Designing a nanobody against an Anaerosolibacter UPF0102 protein

The target was HNQ80_003915, a UPF0102 family protein from the bacterium Anaerosolibacter.

Target sequence: MKGYNREIGIQGENAAIRYLVNQGYVVIERNYRSRYGEIDIIAKDNNMIVFVEVKTRSNLAYGRPAEAIDYRKTRHLRYTAQQYIQWKGLYDCGCRFDAIEVVIGSLNTRSKINHIRNIIE

Starting nanobody: QVQLQESGGGLVQAGGSLRLSCAASGSLSGIIYFGWYRQAPGKEREQVAGITDDGTTNYADSVKGRFTISRDNDTVYLQMNSLKPEDTAVYYCAAYQLSSSGSGGIKLYWGQGTQVTVSS

The site spanned a target helix bearing Ile17, Arg18, Val21 and Asn22, a strand from Val26 to Arg30, and loop residues including Arg110. Both chains are numbered sequentially, without an antibody scheme. All structures and binding effects here were computed, not measured. Each design placed replacements in the parent, the best nanobody so far.

The first design made Thr56→Glu/Tyr96→Ile. Thr56, in CDR2, had hydrogen-bonded to target Arg110, while Tyr96, in CDR3, lay against target Val21 and hydrogen-bonded to the Val27 backbone. Predicted binding was greatly reduced, and no reliable complex emerged. Isoleucine cannot supply tyrosine's hydrogen bond, which may have mattered.

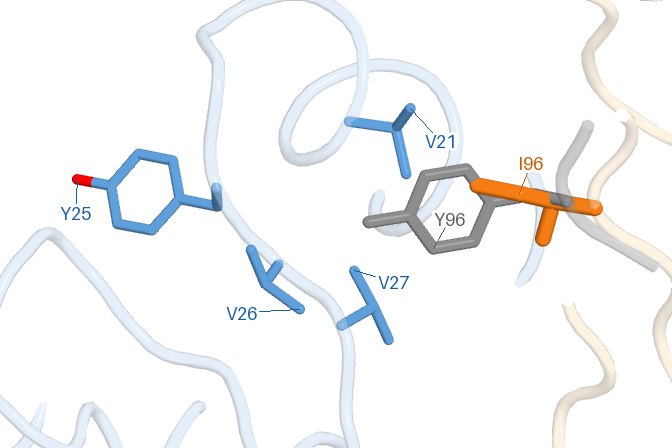
Tyr96→Ile near target Val21 and Val27, with the old side chain gray, the new one orange and target residues blue. These views use one predicted model apiece and draw its polar contacts as dashes; the text goes by what most predictions agree on, which may be fewer bonds.

Thr56→Trp/Asn58→Asp changed the same partner of target Arg110, plus an asparagine resting against target Asn22. This design came out far behind in the prediction, its placement uncertain. Either the bulky ring or the new charge could have been responsible.

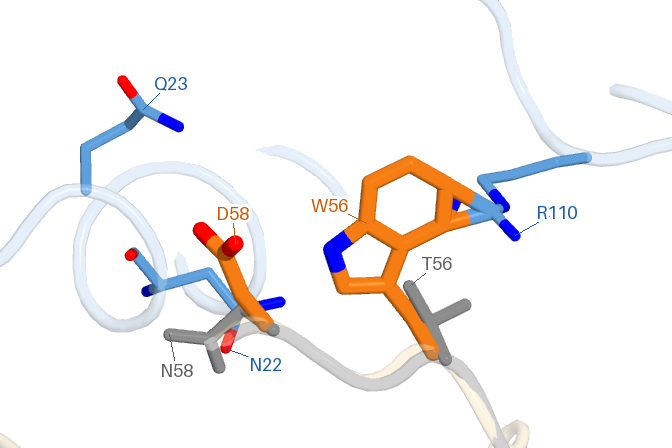
Thr56→Trp/Asn58→Asp with target Asn22, Gln23 and Arg110.

Gly55→Ala/Gly102→Ile replaced a CDR2 glycine that grazed target Arg110 and a CDR3 glycine whose backbone bonded to target Asn31. Predicted binding was essentially unchanged, and the parent stayed. Ala55 remained peripheral, Ile102 met target Arg6, and nanobody Ile106 lost its packing with target Ile17, so gains and losses perhaps cancelled.

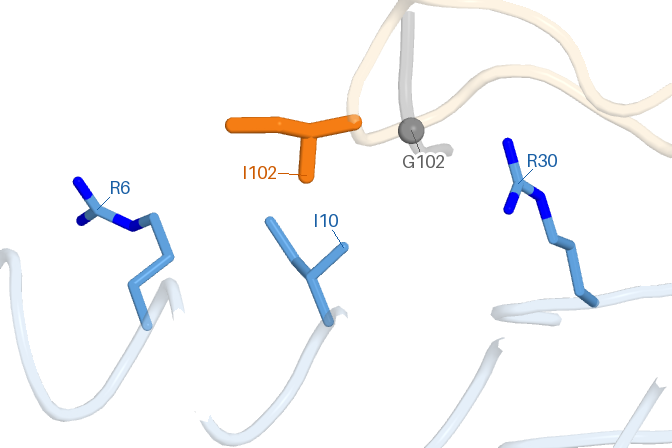
Gly102→Ile with target Arg6, Ile10 and Arg30.

Tyr33→Val/Gly102→Glu altered that CDR3 glycine again, along with a CDR1 ring covering target Val21 and Asn22. Predicted affinity was much lower, with no dependable binding geometry. Valine may have been too short to reach the helix, though the glutamate could also have contributed.

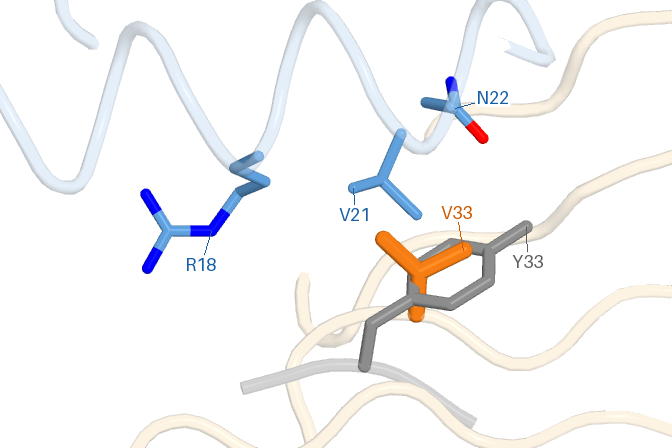
Tyr33→Val with target Arg18, Val21 and Asn22.

In CDR3, Leu98→Val/Lys107→Phe shortened a leucine set against target Asn14, Ile17 and Arg30 and replaced a lysine with no lasting target contact. The design was predicted to bind better and became the parent. Val98 only brushed those residues, and Phe107 stayed off the interface. Elsewhere, nanobody Ile32 gained packing with target Ile17, as did nanobody Ile106 with target Glu29, and nanobody Asp54 formed a salt bridge to target Arg110. The smaller side chain may have let neighboring loops settle closer, but neither replacement was tested alone.

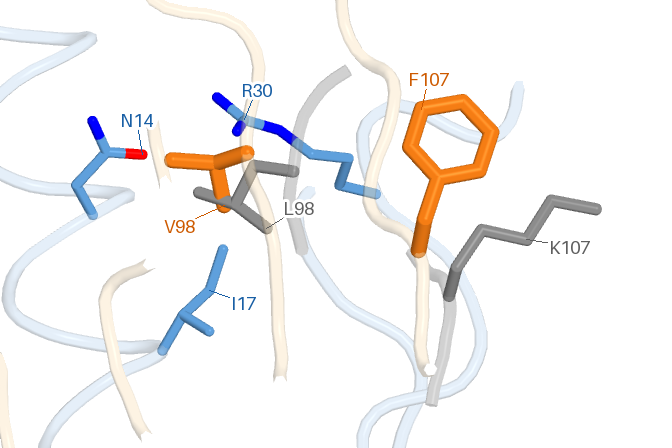
Leu98→Val/Lys107→Phe with target Asn14, Ile17 and Arg30.

Thr56→Ser/Gly105→Leu changed the threonine bonded to target Arg110 and a CDR3 glycine skimming target Arg30. Predicted binding fell sharply, and the nanobody could not be placed reliably. Since serine keeps a hydroxyl, the trouble may have been leucine crowding or stiffening the loop.

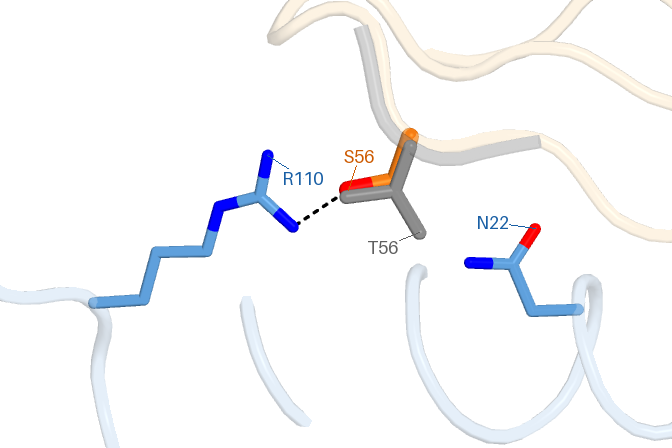
Thr56→Ser with target Asn22 and Arg110.

Next came Gly102→Tyr/Ile106→Leu. In this parent, Gly102 lightly touched target Ile10, and Ile106 nestled among target Ile17, Val27, Glu29 and Arg30. The design was inferior by the score. Tyr102 packed against target Ile10 and Glu13 and hydrogen-bonded to Glu13 and, through its backbone, Asn31. However, Leu106 kept only target Val27, and nanobody Asp54 lost its salt bridge, possibly outweighing those additions.

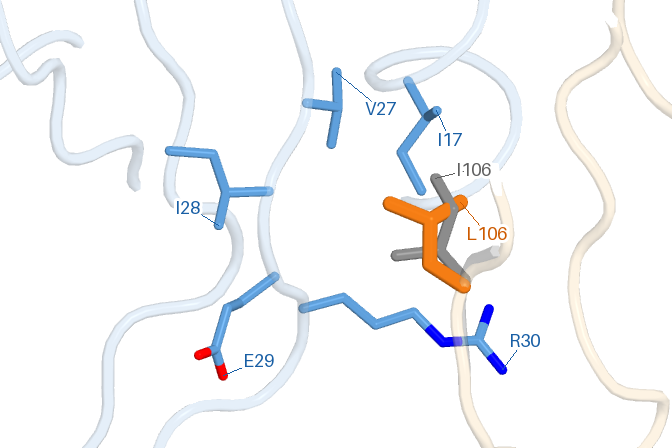
Ile106→Leu with target Ile17, Val27, Glu29 and Arg30.

Asp54→Leu/Gly105→Ala replaced the CDR2 aspartate that held target Arg110 by a salt bridge, packing and a backbone hydrogen bond, plus the glycine near target Arg30. It was predicted to bind far worse. Leu54 leaned on target Arg18 instead, while Ala105 still hardly reached Arg30. Losing the charge pair was a likely cause, although a cost from alanine could not be excluded.

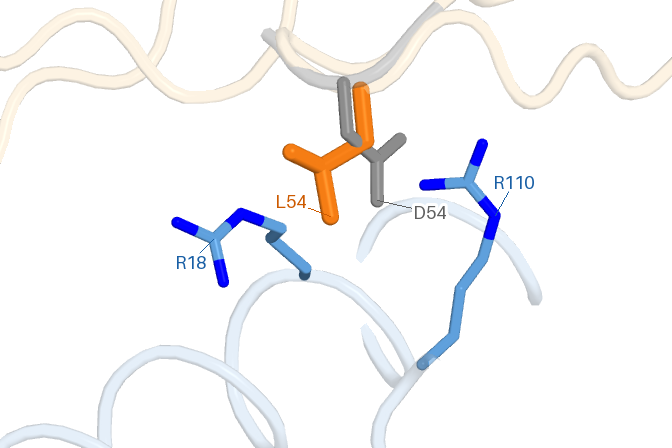
Asp54→Leu with target Arg18 and Arg110.

Thr56→Gln/Tyr96→Leu revisited the threonine at target Arg110 and the tyrosine, which now lay across both target Val21 and Val27. The design landed far behind in the prediction, without a trustworthy complex. Leucine is hydrophobic, but its side chain cannot hydrogen-bond to the strand's backbone, a plausible shortcoming.

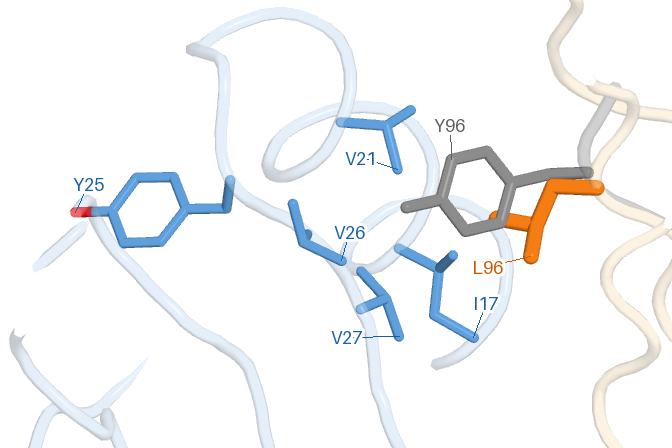
Tyr96→Leu with target Ile17, Val21 and Val27.

Tyr96→Trp/Gly105→Leu exchanged the ring on those target valines and the glycine beside target Arg30. Predicted affinity was far lower, and the binding mode was unresolved. Tryptophan's different shape may have fitted poorly, but Leu105 had also appeared in an earlier large loss.

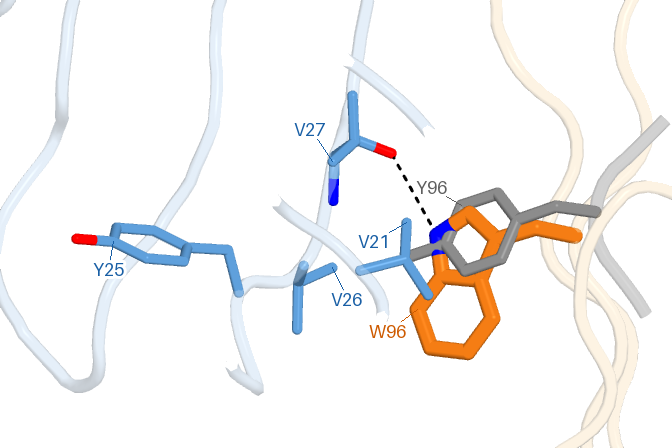
Tyr96→Trp with target Val21, Tyr25 and Val27.

Tyr96→Ala/Gly105→His changed the same neighbors of the target valines and Arg30. By the score it was greatly inferior, and it gave no credible arrangement. Alanine removed both ring and hydroxyl, and histidine may have added crowding.

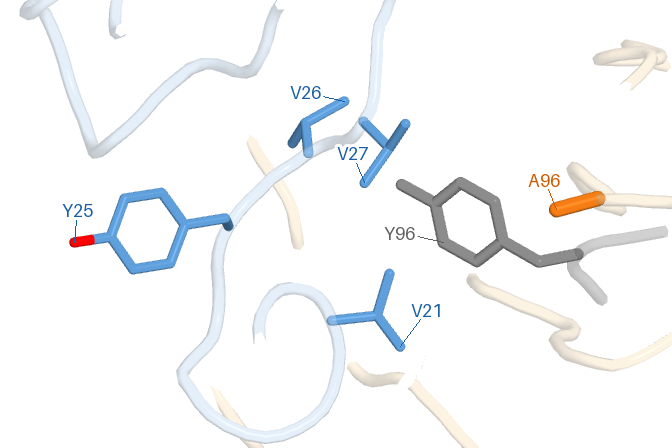
Tyr96→Ala with target Val21, Val26 and Val27.

Tyr96→Asn/Val98→Ala replaced the tyrosine bonded to target Val27 and the valine brushing target Asn14, Ile17 and Arg30. Predicted binding was heavily reduced, with no convincing placement. Shrinking both side chains probably left too little to cover the hydrophobic patch.

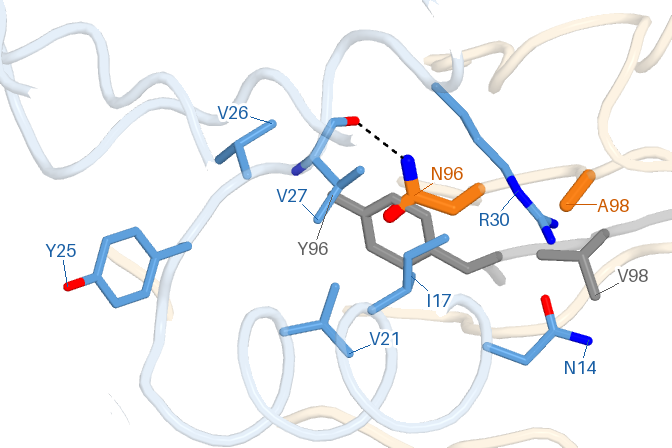
Tyr96→Asn/Val98→Ala with target Ile17, Val21, Val27 and Arg30.

Asn58→Ser/Ile106→Val trimmed the CDR2 asparagine against target Asn22 and the isoleucine among target Ile17, Val27, Glu29 and Arg30. It came out ahead in the prediction, and both replacements were carried forward. Ser58 hydrogen-bonded to the backbone and side chain of target Asn22, against which nanobody Thr52 now also packed. Val106 retained only target Val27, so the closer polar fit around Asn22 seemed the likelier source of the gain, though it was not isolated.

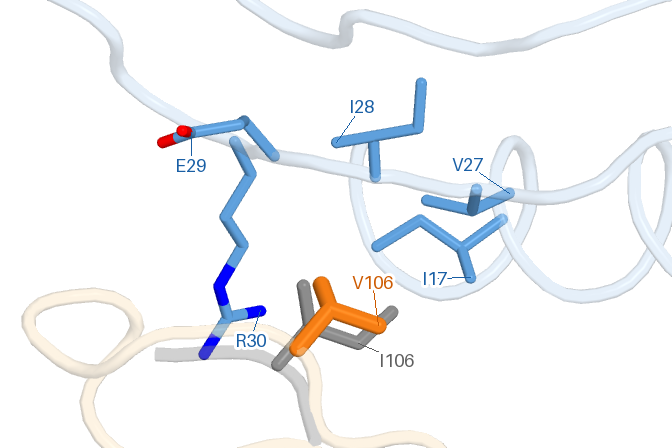
Ile106→Val with target Ile17, Val27, Glu29 and Arg30.

Tyr33→Leu/Gly50→Leu changed the ring over target Val21 and Asn22 and a CDR2 glycine just reaching Asn22. Predicted affinity stayed about level, and the parent was kept. Leu33 contacted target Arg18 and Val21, while Leu50 covered Val21 and Asn22, perhaps standing in for the ring. Nanobody Thr52 and Asp53 lost some packing, and Asp54 lost its backbone hydrogen bond.

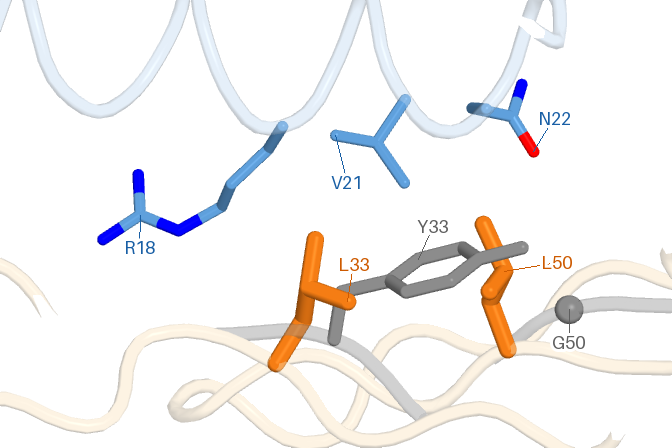
Tyr33→Leu/Gly50→Leu with target Arg18, Val21 and Asn22.

Gly50→Tyr/Leu108→Val involved residues in faint contact with target Asn22 and Val26, respectively. The design was predicted to bind much worse and had no well-defined orientation. A tyrosine may have been too large for the gap beside the helix, but there were no contacts to confirm this.

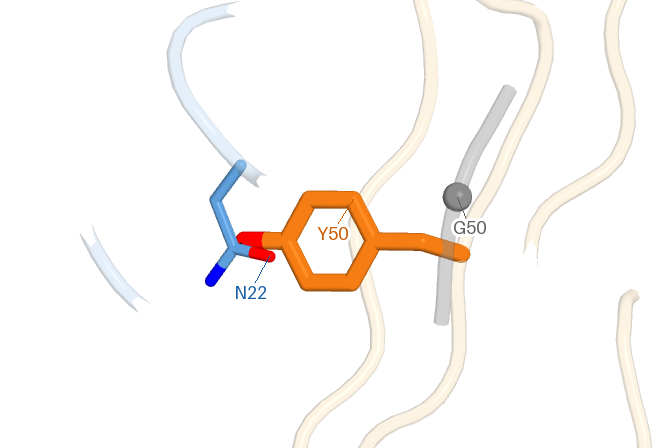
Gly50→Tyr with target Asn22.

Tyr33→Phe/Thr56→Ile took the hydroxyls from the ring on target Val21 and Asn22 and from the residue hydrogen-bonded to target Arg110. Predicted binding was improved, and both replacements were kept. Phe33 preserved the ring's contacts, and Ile56 packed against Arg110, plausibly along the arginine's hydrocarbon stem. Nanobody Val98 shifted its packing from target Arg30 to Asn14 and Ile17. Meanwhile, nanobody Ser99 lost its backbone bond to target Arg30, and nanobody Asp53 its packing against target Arg18. Neither hydroxyl appeared necessary.

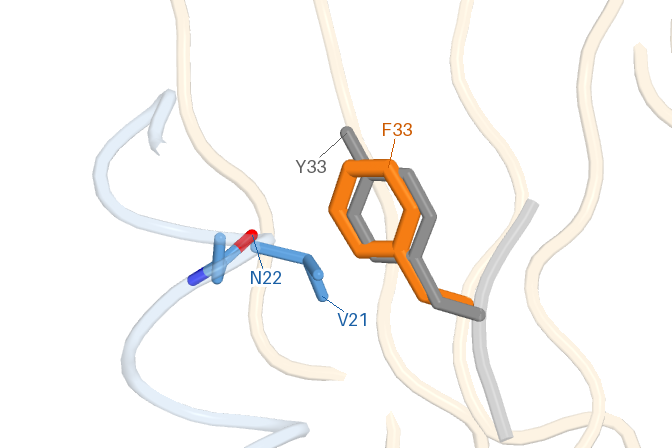
Tyr33→Phe with target Val21 and Asn22.

That design was the best overall, carrying Tyr33→Phe/Thr56→Ile/Asn58→Ser/Leu98→Val/Ile106→Val/Lys107→Phe. It was predicted to bind far better than the starting nanobody, with moderate confidence in the modelled interface.

Final nanobody: QVQLQESGGGLVQAGGSLRLSCAASGSLSGIIFFGWYRQAPGKEREQVAGITDDGITSYADSVKGRFTISRDNDTVYLQMNSLKPEDTAVYYCAAYQVSSSGSGGVFLYWGQGTQVTVSS

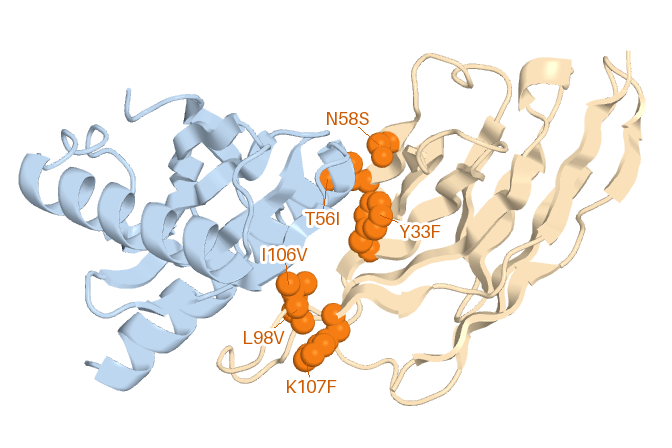
The final complex, with the target pale blue, the nanobody pale orange and side chains that differ from the start as orange spheres.

The predictions favored a binder that covered the target's hydrophobic Ile17, Val21 and Val27. In the nanobody, that meant tyrosine at 96, which also bonded to the strand's backbone, a sizeable hydrophobic residue such as phenylalanine at 33, and compact branched side chains at 32, 98 and 106. Around that patch, they favored aspartates at 53 and 54 opposite target Arg18 and Arg110, isoleucine at 56 alongside Arg110, and a small hydroxyl-bearing residue at 58 for target Asn22.

Because replacements came in pairs, the cautions remained inferences. The predictions argued against replacing the nanobody's Tyr96 or Gly105, removing the charge at 54, shrinking 33 to valine, or placing a large ring at 50.